The target is a protein tyrosine phosphatase.

Target sequence: MKRVLFVCLGNICRSPTAHSVFRQLAAEQGLSLEIESAGTSASHKGEPPDPRSVRTGNAAGYQFDGIRSRPVQPNDFVYYDLILAMDKQNLADLTERCPVELQHKLRLLMSYHPDFKKHQEVPDPYYGGSKGFELVLKLIEQSCQHLLRQLAQQQDALLDSREESV

Starting binder sequence: QMTDEEFMWRYQRYPDLQRRPHPAAPPGADGPAAEEFRARARRRIEEEVRQLEAEDRREGRTFDYR

Backbone model:
């Protein structure tokens, strides 16, 4: 079972949205994943997701139940198989804290997006208005869809290898 | 007068602006008062972005996706 952690600065707008989207998409496809989110800052620890993110996500059919802001912990780098940063600053902050031998787990979420060459980041929507939150949701949905397809392909390849060994 | 999407991408280039203390909008707040505070802050940030972009042009810096 793959363990995936989504990370942004405060864990109230972007990473909760990715958490909500990805857990629903994985459930719809029957893929067994452990999915969590965290922030590079503790400034919002314990807070629910931003109401604007929740409103935008709910309108698209995503639920935010049980998601609360928490900071990234040292054990997260050991425990999670894949750690997905929303922007380059998030990635830099994670890289500074992550043991070198585990840094291969760190990636930009947008690296799974077809427009990655043009846009490498999920931008911060805090001052972006309703269209900003909609843009963030769209980028996250598209990235998560491609990520899920890639993880499903990895699972199929593993099953085929096991069959050949019999 | 930046569109929301235009603002999002231009603002993203300047992470120092993103890490500065926000003007007093209540955390997690919703409603007209919170929207007015954020709208005022957005207008100020748009001006700061334009100033930083002008500085980048004077210094010969090109865009990157920081």
């Amino acid at each position: 079972m793959k363990r995936v952690l989504f990370v942004c600065l405060g864990n109230i707008c972007r990473s909760p949205t990715a958490h909500s989207v990805f857990r629903q998409l994985a459930a719809e496809q029957g893929l067994s994943l452990e999915i969590e989110s965290a922030g590079t800052s503790a400034s919002h620890k314990g807070e629910p997701p931003d109401p604007r993110s929740v409103r935008t996500g709910n309108a698209a059919g995503y639920q935010f139940d049980g998601i609360r802001s928490r900071p990234v912990q040292p054990n997260d780098f050991v425990y999670y198989d894949l750690i997905l940063a929303m922007d380059k600053q998030n990635l830099a902050d994670l890289t500074e804290r992550c043991p070198v031998e585990l840094q291969h787990k760190l990636r930009l979420l947008m690296s799974y997006h077809p427009d990655f060459k043009k846009h490498q980041e999920v931008p911060d929507p805090y001052y972006g208005g309703s269209k900003g939150f909609e843009l963030v949701l769209k980028l996250i949905e598209q990235s998560c869809q491609h990520l899920l397809r890639q993880l499903a392909q990895q699972q199929d390849a593993l099953l085929d290898s096991r069959e050949e060994s019999v | 007068q930046m569109t929301d999407e235009e603002f999002m991408w231009r603002y993203q280039r300047y992470p120092d602006l993103q890490r500065r203390p926000h003007p007093a909008a209540p955390p997690g707040a919703d409603g007209p008062a919170a929207e007015e505070f954020r709208a005022r802050a957005r207008r100020r940030i748009e001006e700061e972005v334009r100033q930083l972009e002008a500085e980048d042009r004077r210094e010969g810096r090109t865009f990157d996706y920081r």

Every structure and every effect on binding described here comes from computer prediction, not from measurement.

Problem: The first trial changes binder Met8 to Ile. In the first helix, Met8 rests against target Pro123, Pro125, Gly128 and Gly132. What does a shorter, branched side chain do here?

Solution: It is predicted to diminish binding sharply, and no reliable bound arrangement emerges. Methionine's flexibility may help it fit in this setting, but there are no contacts to confirm that. The starting design remains the parent sequence, the best so far and the basis for the next trial.

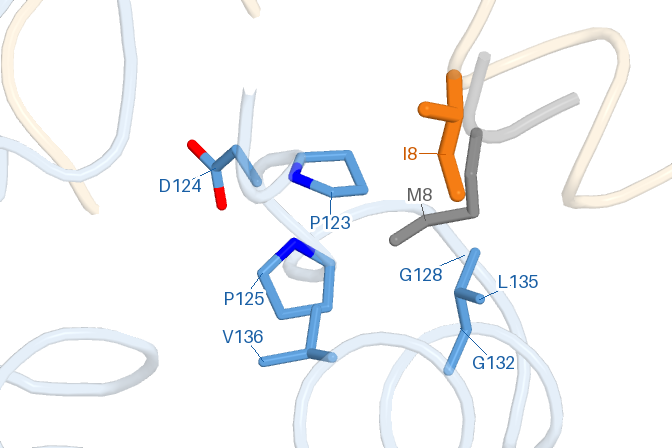
Binder Met8 to Ile near target Pro123, Pro125 and Gly132, with the old side chain gray, the new one orange and target residues blue. Each close-up shows one of several predicted models, with close polar atoms joined by dashes; some don't hold up in repeat predictions, and the text doesn't count them.

Problem: Binder Met8 to Ile is now paired with Arg38 to Trp. Arg38, in the third helix, lies against target Arg52, which is also positive. How does the pair fare?

Solution: Predicted affinity is far lower, again without a dependable complex. Since Ile8 alone has the same effect, this says little about Trp38.

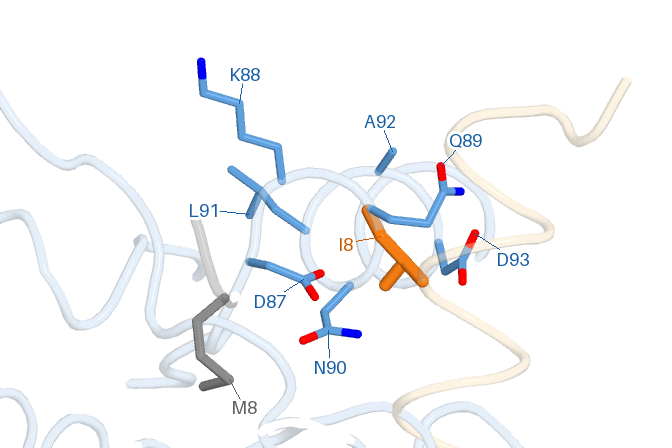
Binder Met8 to Ile, overlaid on the parent's pose, with target Asp87, Lys88 and Gln89.

Problem: What follows from binder Met8 to Tyr with His22 to Ile? Met8 covers the target's prolines and glycines, while His22, in a loop, touches target Tyr126.

Solution: The variant is predicted to bind much worse and cannot be placed with confidence. Tyrosine may be too bulky so near the target backbone, though the loop substitution could also be responsible.

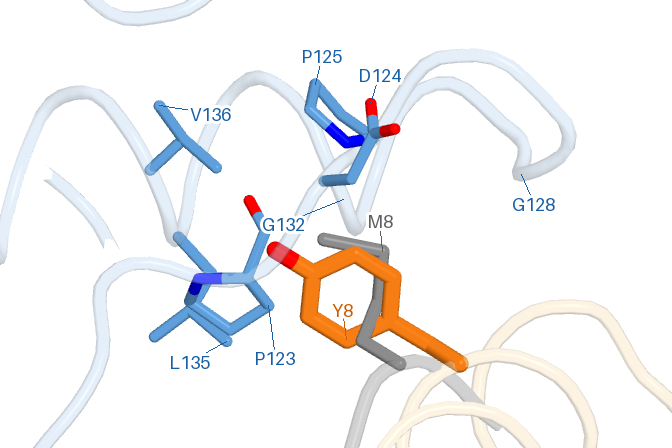
Binder Met8 to Tyr beside target Pro123, Pro125, Gly128 and Gly132.

Problem: This trial takes binder Ile45 to Leu and Tyr65 to Met. Ile45 leans on target Tyr127 from the third helix, and Tyr65, in the tail, has no lasting contact. Does either matter?

Solution: Predicted affinity is essentially unchanged, so the parent sequence stays. Leu45 still meets target Tyr127, and Met65 only grazes target Lys88 and Gln120. Either aliphatic side chain seems adequate at position 45.

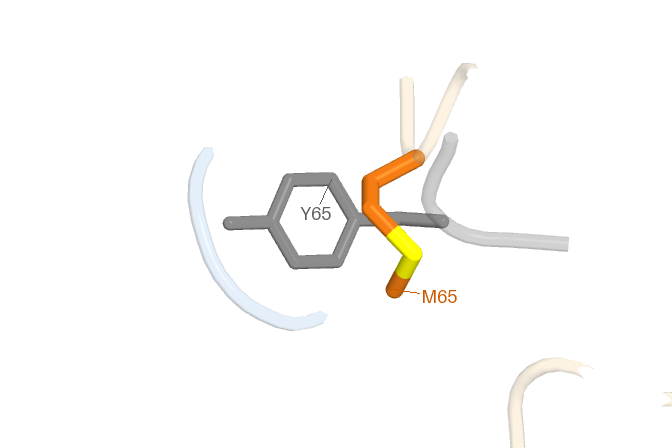
Binder Tyr65 to Met, with no target residue near enough to draw.

Problem: Binder Asp4 touches target Gly128 and Lys131. Binder Gln12 lies on target Pro123 and hydrogen-bonds to Asp87 and the Asp124 backbone. What happens with Asp4 to His and Gln12 to Tyr?

Solution: The modelled interface deteriorates severely, leaving no trustworthy pose. Losing an acid beside a lysine could hurt, as could forcing a ring into a polar site; the trial cannot separate them.

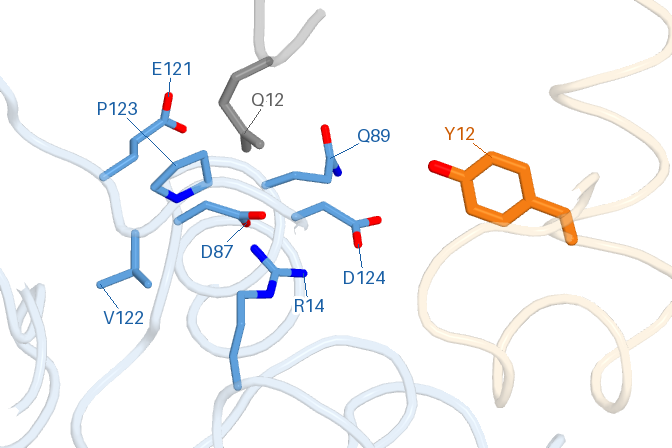
Binder Gln12 to Tyr, overlaid on the parent's pose, near target Asp87, Pro123 and Asp124.

Problem: Binder Phe7 covers target Tyr127 and Gly128, and binder Asp30, in a loop, forms a salt bridge with target Arg55. What do Phe7 to Ala and Asp30 to Glu do?

Solution: Together they are predicted to diminish binding. Ala7 has no stable contact, Glu30 hardly reaches target Arg55, and the binder shifts. Both the missing ring and the lost salt bridge are plausible causes.

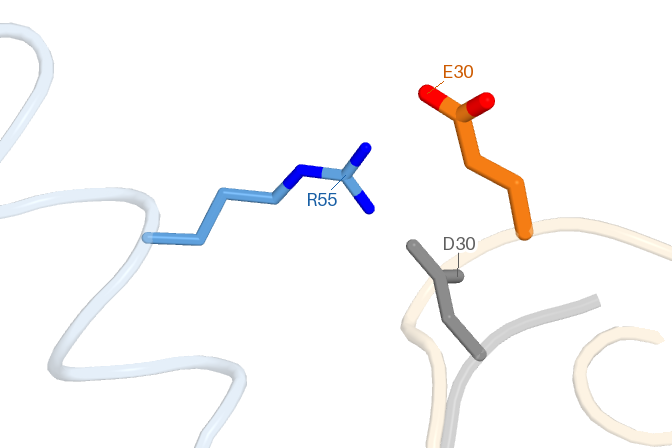
Binder Asp30 to Glu beside target Arg55.

Problem: Next come binder His22 to Lys and Glu47 to Arg. His22 touches target Tyr126, while Glu47, in the third helix, has no regular partner. How does the prediction respond?

Solution: Predicted affinity is higher, and both substitutions enter the parent sequence. Lys22 lies along target Tyr126 and Tyr127 and forms a salt bridge with Asp124, a natural role for a long chain with a positive tip. Arg47 makes no lasting contact, so Lys22 is the likelier contributor, though it is not tested alone.

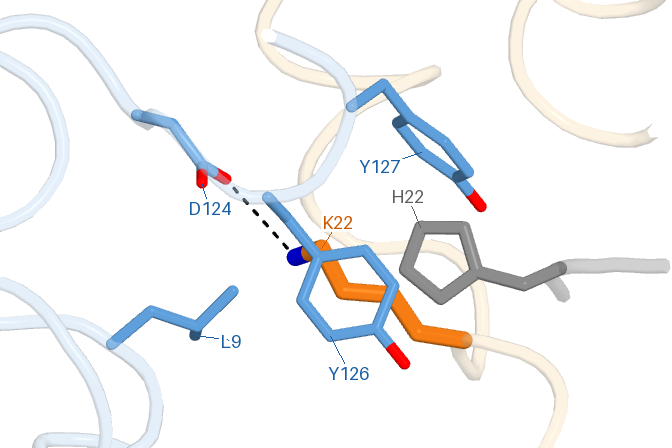
Binder His22 to Lys among target Asp124, Tyr126 and Tyr127.

Problem: Binder Gln12 touches target Glu121 and Pro123 and hydrogen-bonds to Asp87 and the Asp124 backbone. What does Gln12 to Ser do by itself?

Solution: This variant is predicted to bind worse. Ser12 only brushes target Glu121 and Pro123, and binder Tyr11 leaves target Asp124. In this parent sequence, serine apparently gives up glutamine's hydrogen bonds with nothing to compensate.

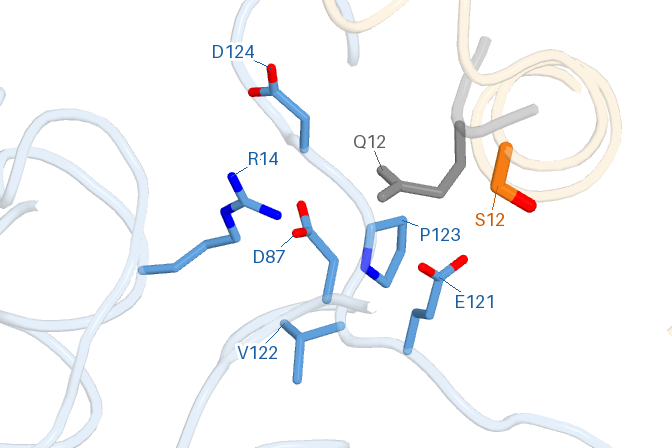
Binder Gln12 to Ser near target Asp87, Glu121, Pro123 and Asp124.

Problem: Binder Arg38 still sits near the like charge of target Arg52. What is the effect of Arg38 to Trp alone?

Solution: The substitution is predicted to boost binding and joins the parent sequence. Trp38 lies against target Arg52, Tyr126 and Tyr127. It probably replaces repulsion with a broad ring suited to both arginine and aromatic neighbours. The gain comes even though binder Lys22 loses its salt bridge.

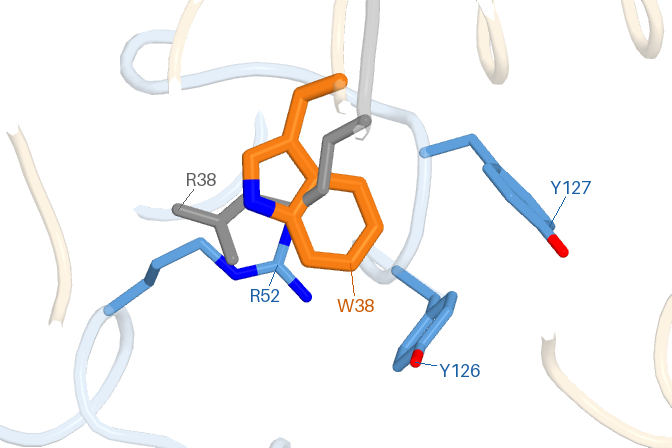
Binder Arg38 to Trp beside target Arg52, Tyr126 and Tyr127.

Problem: What about binder Gln12 to Asn with Lys22 to Phe? Gln12 links target Asp87 and the Asp124 backbone, and Lys22 rests on target Tyr126.

Solution: Predicted affinity is lower. Asn12 keeps the backbone hydrogen bond but misses target Asp87, presumably for lack of length, and Phe22 finds no consistent partner. Either loss could account for the result.

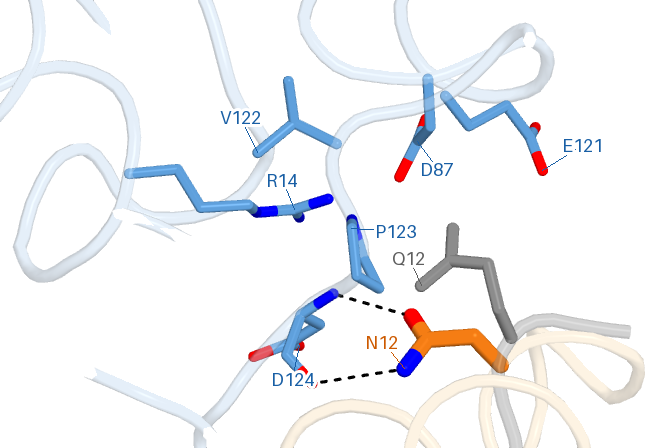
Binder Gln12 to Asn near target Asp87, Pro123 and Asp124.

Problem: Here binder Gln12 to Asn accompanies Trp38 to Phe. Gln12 reaches target Asp87, and Trp38 spans target Arg52, Tyr126 and Tyr127. How do the smaller relatives compare?

Solution: They are predicted to bind far worse. Asn12 again lacks the bond to target Asp87, and Phe38 keeps Arg52 and Tyr126 but loses Tyr127. Binder Pro15, Gln18 and Ala29 also lose contacts, suggesting a wider loosening that the restored Lys22 salt bridge cannot offset.

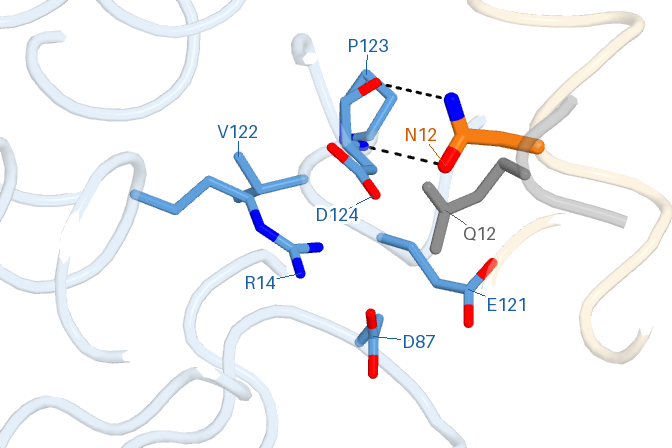
Binder Gln12 to Asn with target Asp87, Glu121 and Pro123.

Problem: Binder Asp4 sits by target Gly128 and Lys131, and binder Gln12 bonds to target Asp87 and Asp124. What comes of Asp4 to Ser with Gln12 to Asn?

Solution: The modelled interface deteriorates. Ser4 hydrogen-bonds to the target's Gly128 backbone and Asn12 to its Glu121, but Gln12's bonds are gone and binder Trp38 leaves target Tyr127. The new bonds may not repay those losses and the missing charge beside target Lys131.

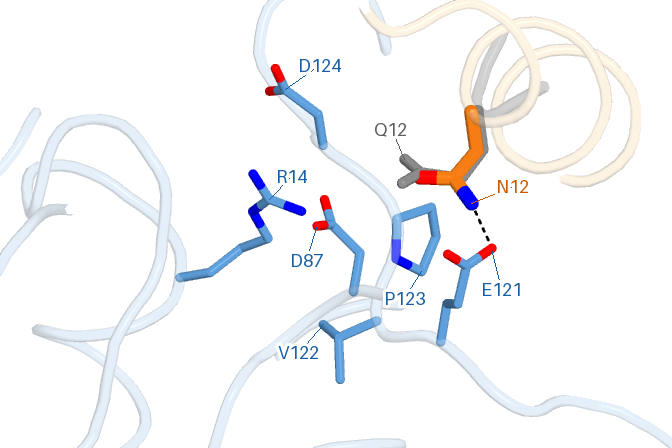
Binder Gln12 to Asn among target Asp87, Glu121 and Asp124.

Problem: This trial combines binder Met8 to Ile and Gln12 to Ser, a helical turn apart. Met8 covers target Pro123, Asp124, Pro125, Gly128 and Gly132, while Gln12 bonds to target Asp87 and the Asp124 backbone. What results?

Solution: The pair is predicted to boost binding and is carried forward, although each substitution alone fares worse in an earlier parent sequence. Ile8 keeps methionine's contacts and adds target Leu135. Ser12 retains the backbone bond, and binder Asp4 gains one to the backbone of target Ser130. Perhaps the two side chains let the helix settle differently, or the previously adopted substitutions make Ile8 acceptable.

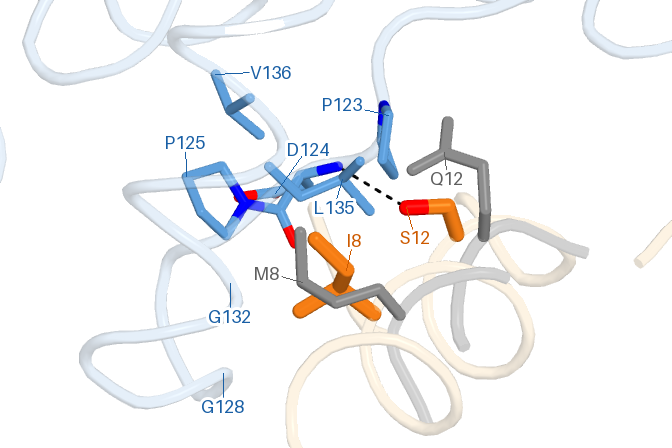
Binder Met8 to Ile and Gln12 to Ser, with target Pro123, Asp124, Pro125 and Leu135.

Problem: Binder Tyr11 touches target Asp124 and Tyr127, and binder Ser12 meets target Pro123 and the Asp124 backbone. What do Tyr11 to Trp and Ser12 to Asn bring?

Solution: Predicted affinity is much lower. Both new residues hydrogen-bond to the backbone of target Asp124, so local contacts do not explain the drop. Binder Pro15, Gln18 and Lys22 lose their respective contacts with target Gln89, Asp124 and His44, hinting that added bulk displaces the neighbouring segment.

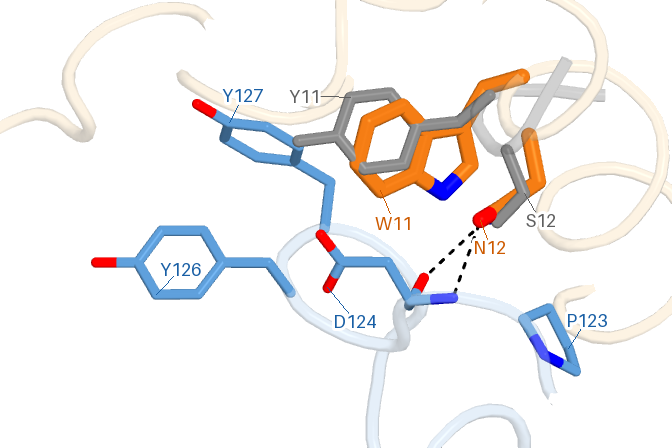
Binder Tyr11 to Trp and Ser12 to Asn near target Pro123, Asp124 and Tyr127.

Problem: Binder Phe7 and Trp38 both touch target Tyr127, with Phe7 also on Gly128 and Trp38 on Arg52 and Tyr126. What happens after Phe7 to Gln and Trp38 to Leu?

Solution: The design is predicted to bind far worse, with no credible docked structure. Removing both rings probably strips packing from the target's tyrosines, though the share of each is unknown.

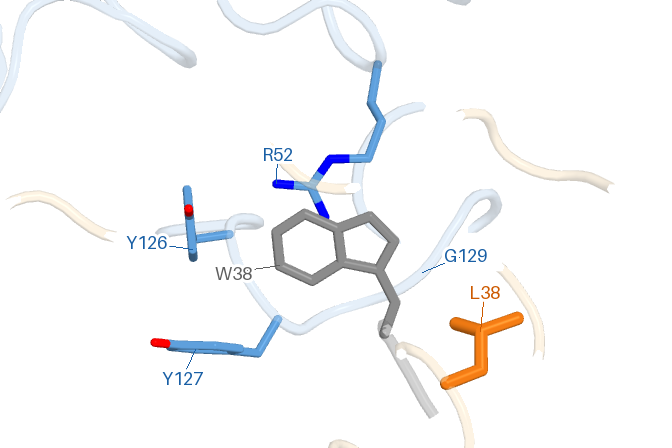
Binder Trp38 to Leu, overlaid on the parent's pose, near target Arg52, Tyr126 and Tyr127.

Problem: Binder Pro26, in a loop, only skims target Tyr126. What does Pro26 to Glu change?

Solution: It is predicted to diminish binding. Glu26 hydrogen-bonds to target Tyr126 but brings a negative charge close to Asp50. That repulsion, perhaps with the loss of proline's rigidity, seems to outweigh the bond.

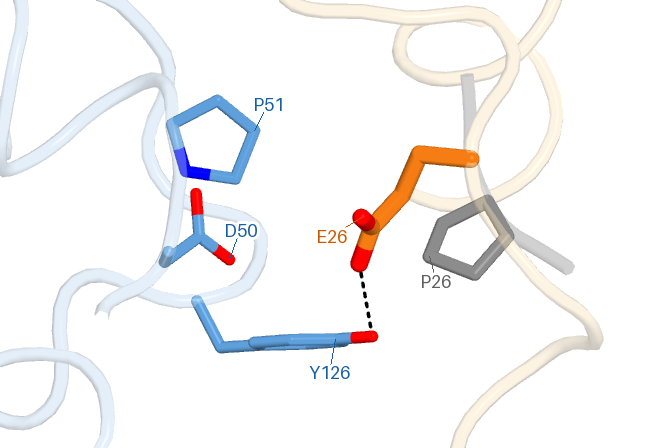
Binder Pro26 to Glu near target Asp50, Pro51 and Tyr126.

Problem: Binder Glu5 touches target Lys131 and Leu135. Binder Ala29 nestles against target Pro51, Arg52 and Arg55, bonding to the last through its own backbone. How do Glu5 to Tyr and Ala29 to Asp fare?

Solution: The modelled interface deteriorates. Asp29 gains a salt bridge with target Arg55 but leaves Arg52, while Tyr5 loses target Lys131. Binder Asp4 and Ser12 also lose hydrogen bonds to the target backbone, so a disturbed first helix may cost more than the bridge provides.

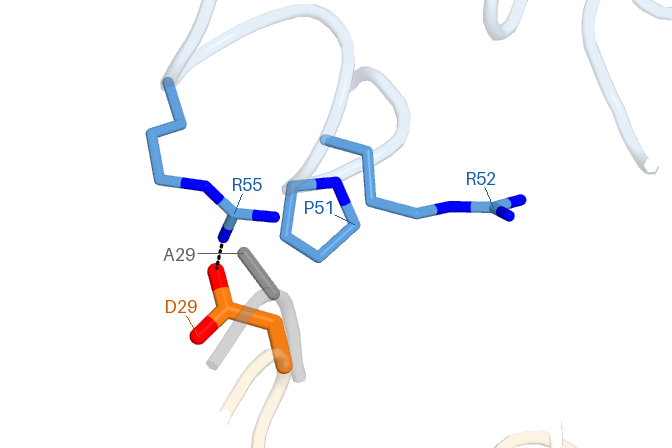
Binder Ala29 to Asp beside target Pro51, Arg52 and Arg55.

Problem: Binder Phe7 lies over target Tyr127 and Gly128. What is the effect of Phe7 to Arg alone?

Solution: Predicted affinity is far lower. Arg7 touches target Tyr127 and hydrogen-bonds to its backbone, but no longer covers Gly128. A flat, nonpolar ring appears to suit this surface best, consistent with the variants carrying Ala7 and Gln7.

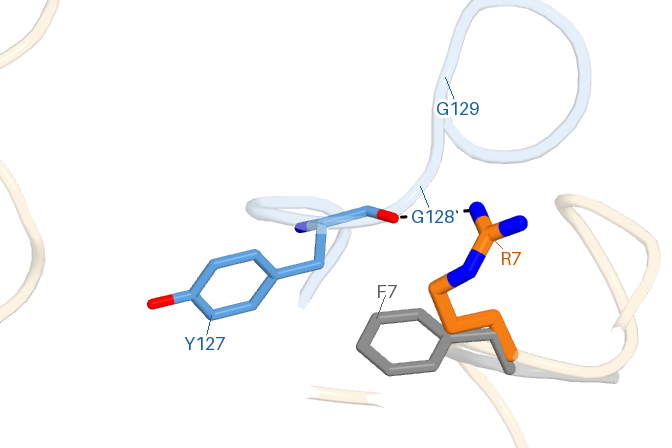
Binder Phe7 to Arg near target Tyr127, Gly128 and Gly129.

The best design overall carries Met8 to Ile, Gln12 to Ser, His22 to Lys, Arg38 to Trp and Glu47 to Arg. It is predicted to bind far better than the starting design, through a confidently modelled interface.

Final binder sequence: QMTDEEFIWRYSRYPDLQRRPKPAAPPGADGPAAEEFWARARRRIEREVRQLEAEDRREGRTFDYR

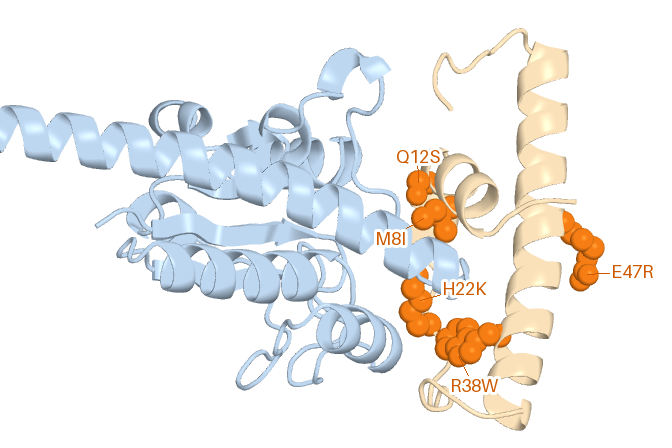
The final complex, with the target pale blue, the binder pale orange and the substituted side chains as orange spheres.

The predictions favor a binder that encloses the target loop from Pro123 through Gly129, especially Tyr126 and Tyr127. On the binder, they favor aromatic rings from Phe7 and Trp38, with the tryptophan also meeting target Arg52, and Ile or Leu at position 45. Binder position 8 suits a nonaromatic hydrophobic side chain chosen together with position 12: Met with Gln or, in the later background, Ile with Ser. Binder Trp9, never varied, covers target Leu135 and Leu139.

Around this core, the preferred design keeps binder Asp4 and Glu5 near target Lys131, Ala29 and Asp30 by target Arg55, and Lys22 against target Tyr126. The predictions disfavor like charges near target Arg52 or Asp50, loss of the ring at binder position 7, and every variant tried with Asn or Tyr at binder position 12. An added hydrogen bond or salt bridge often fails to raise predicted affinity when surrounding packing is lost.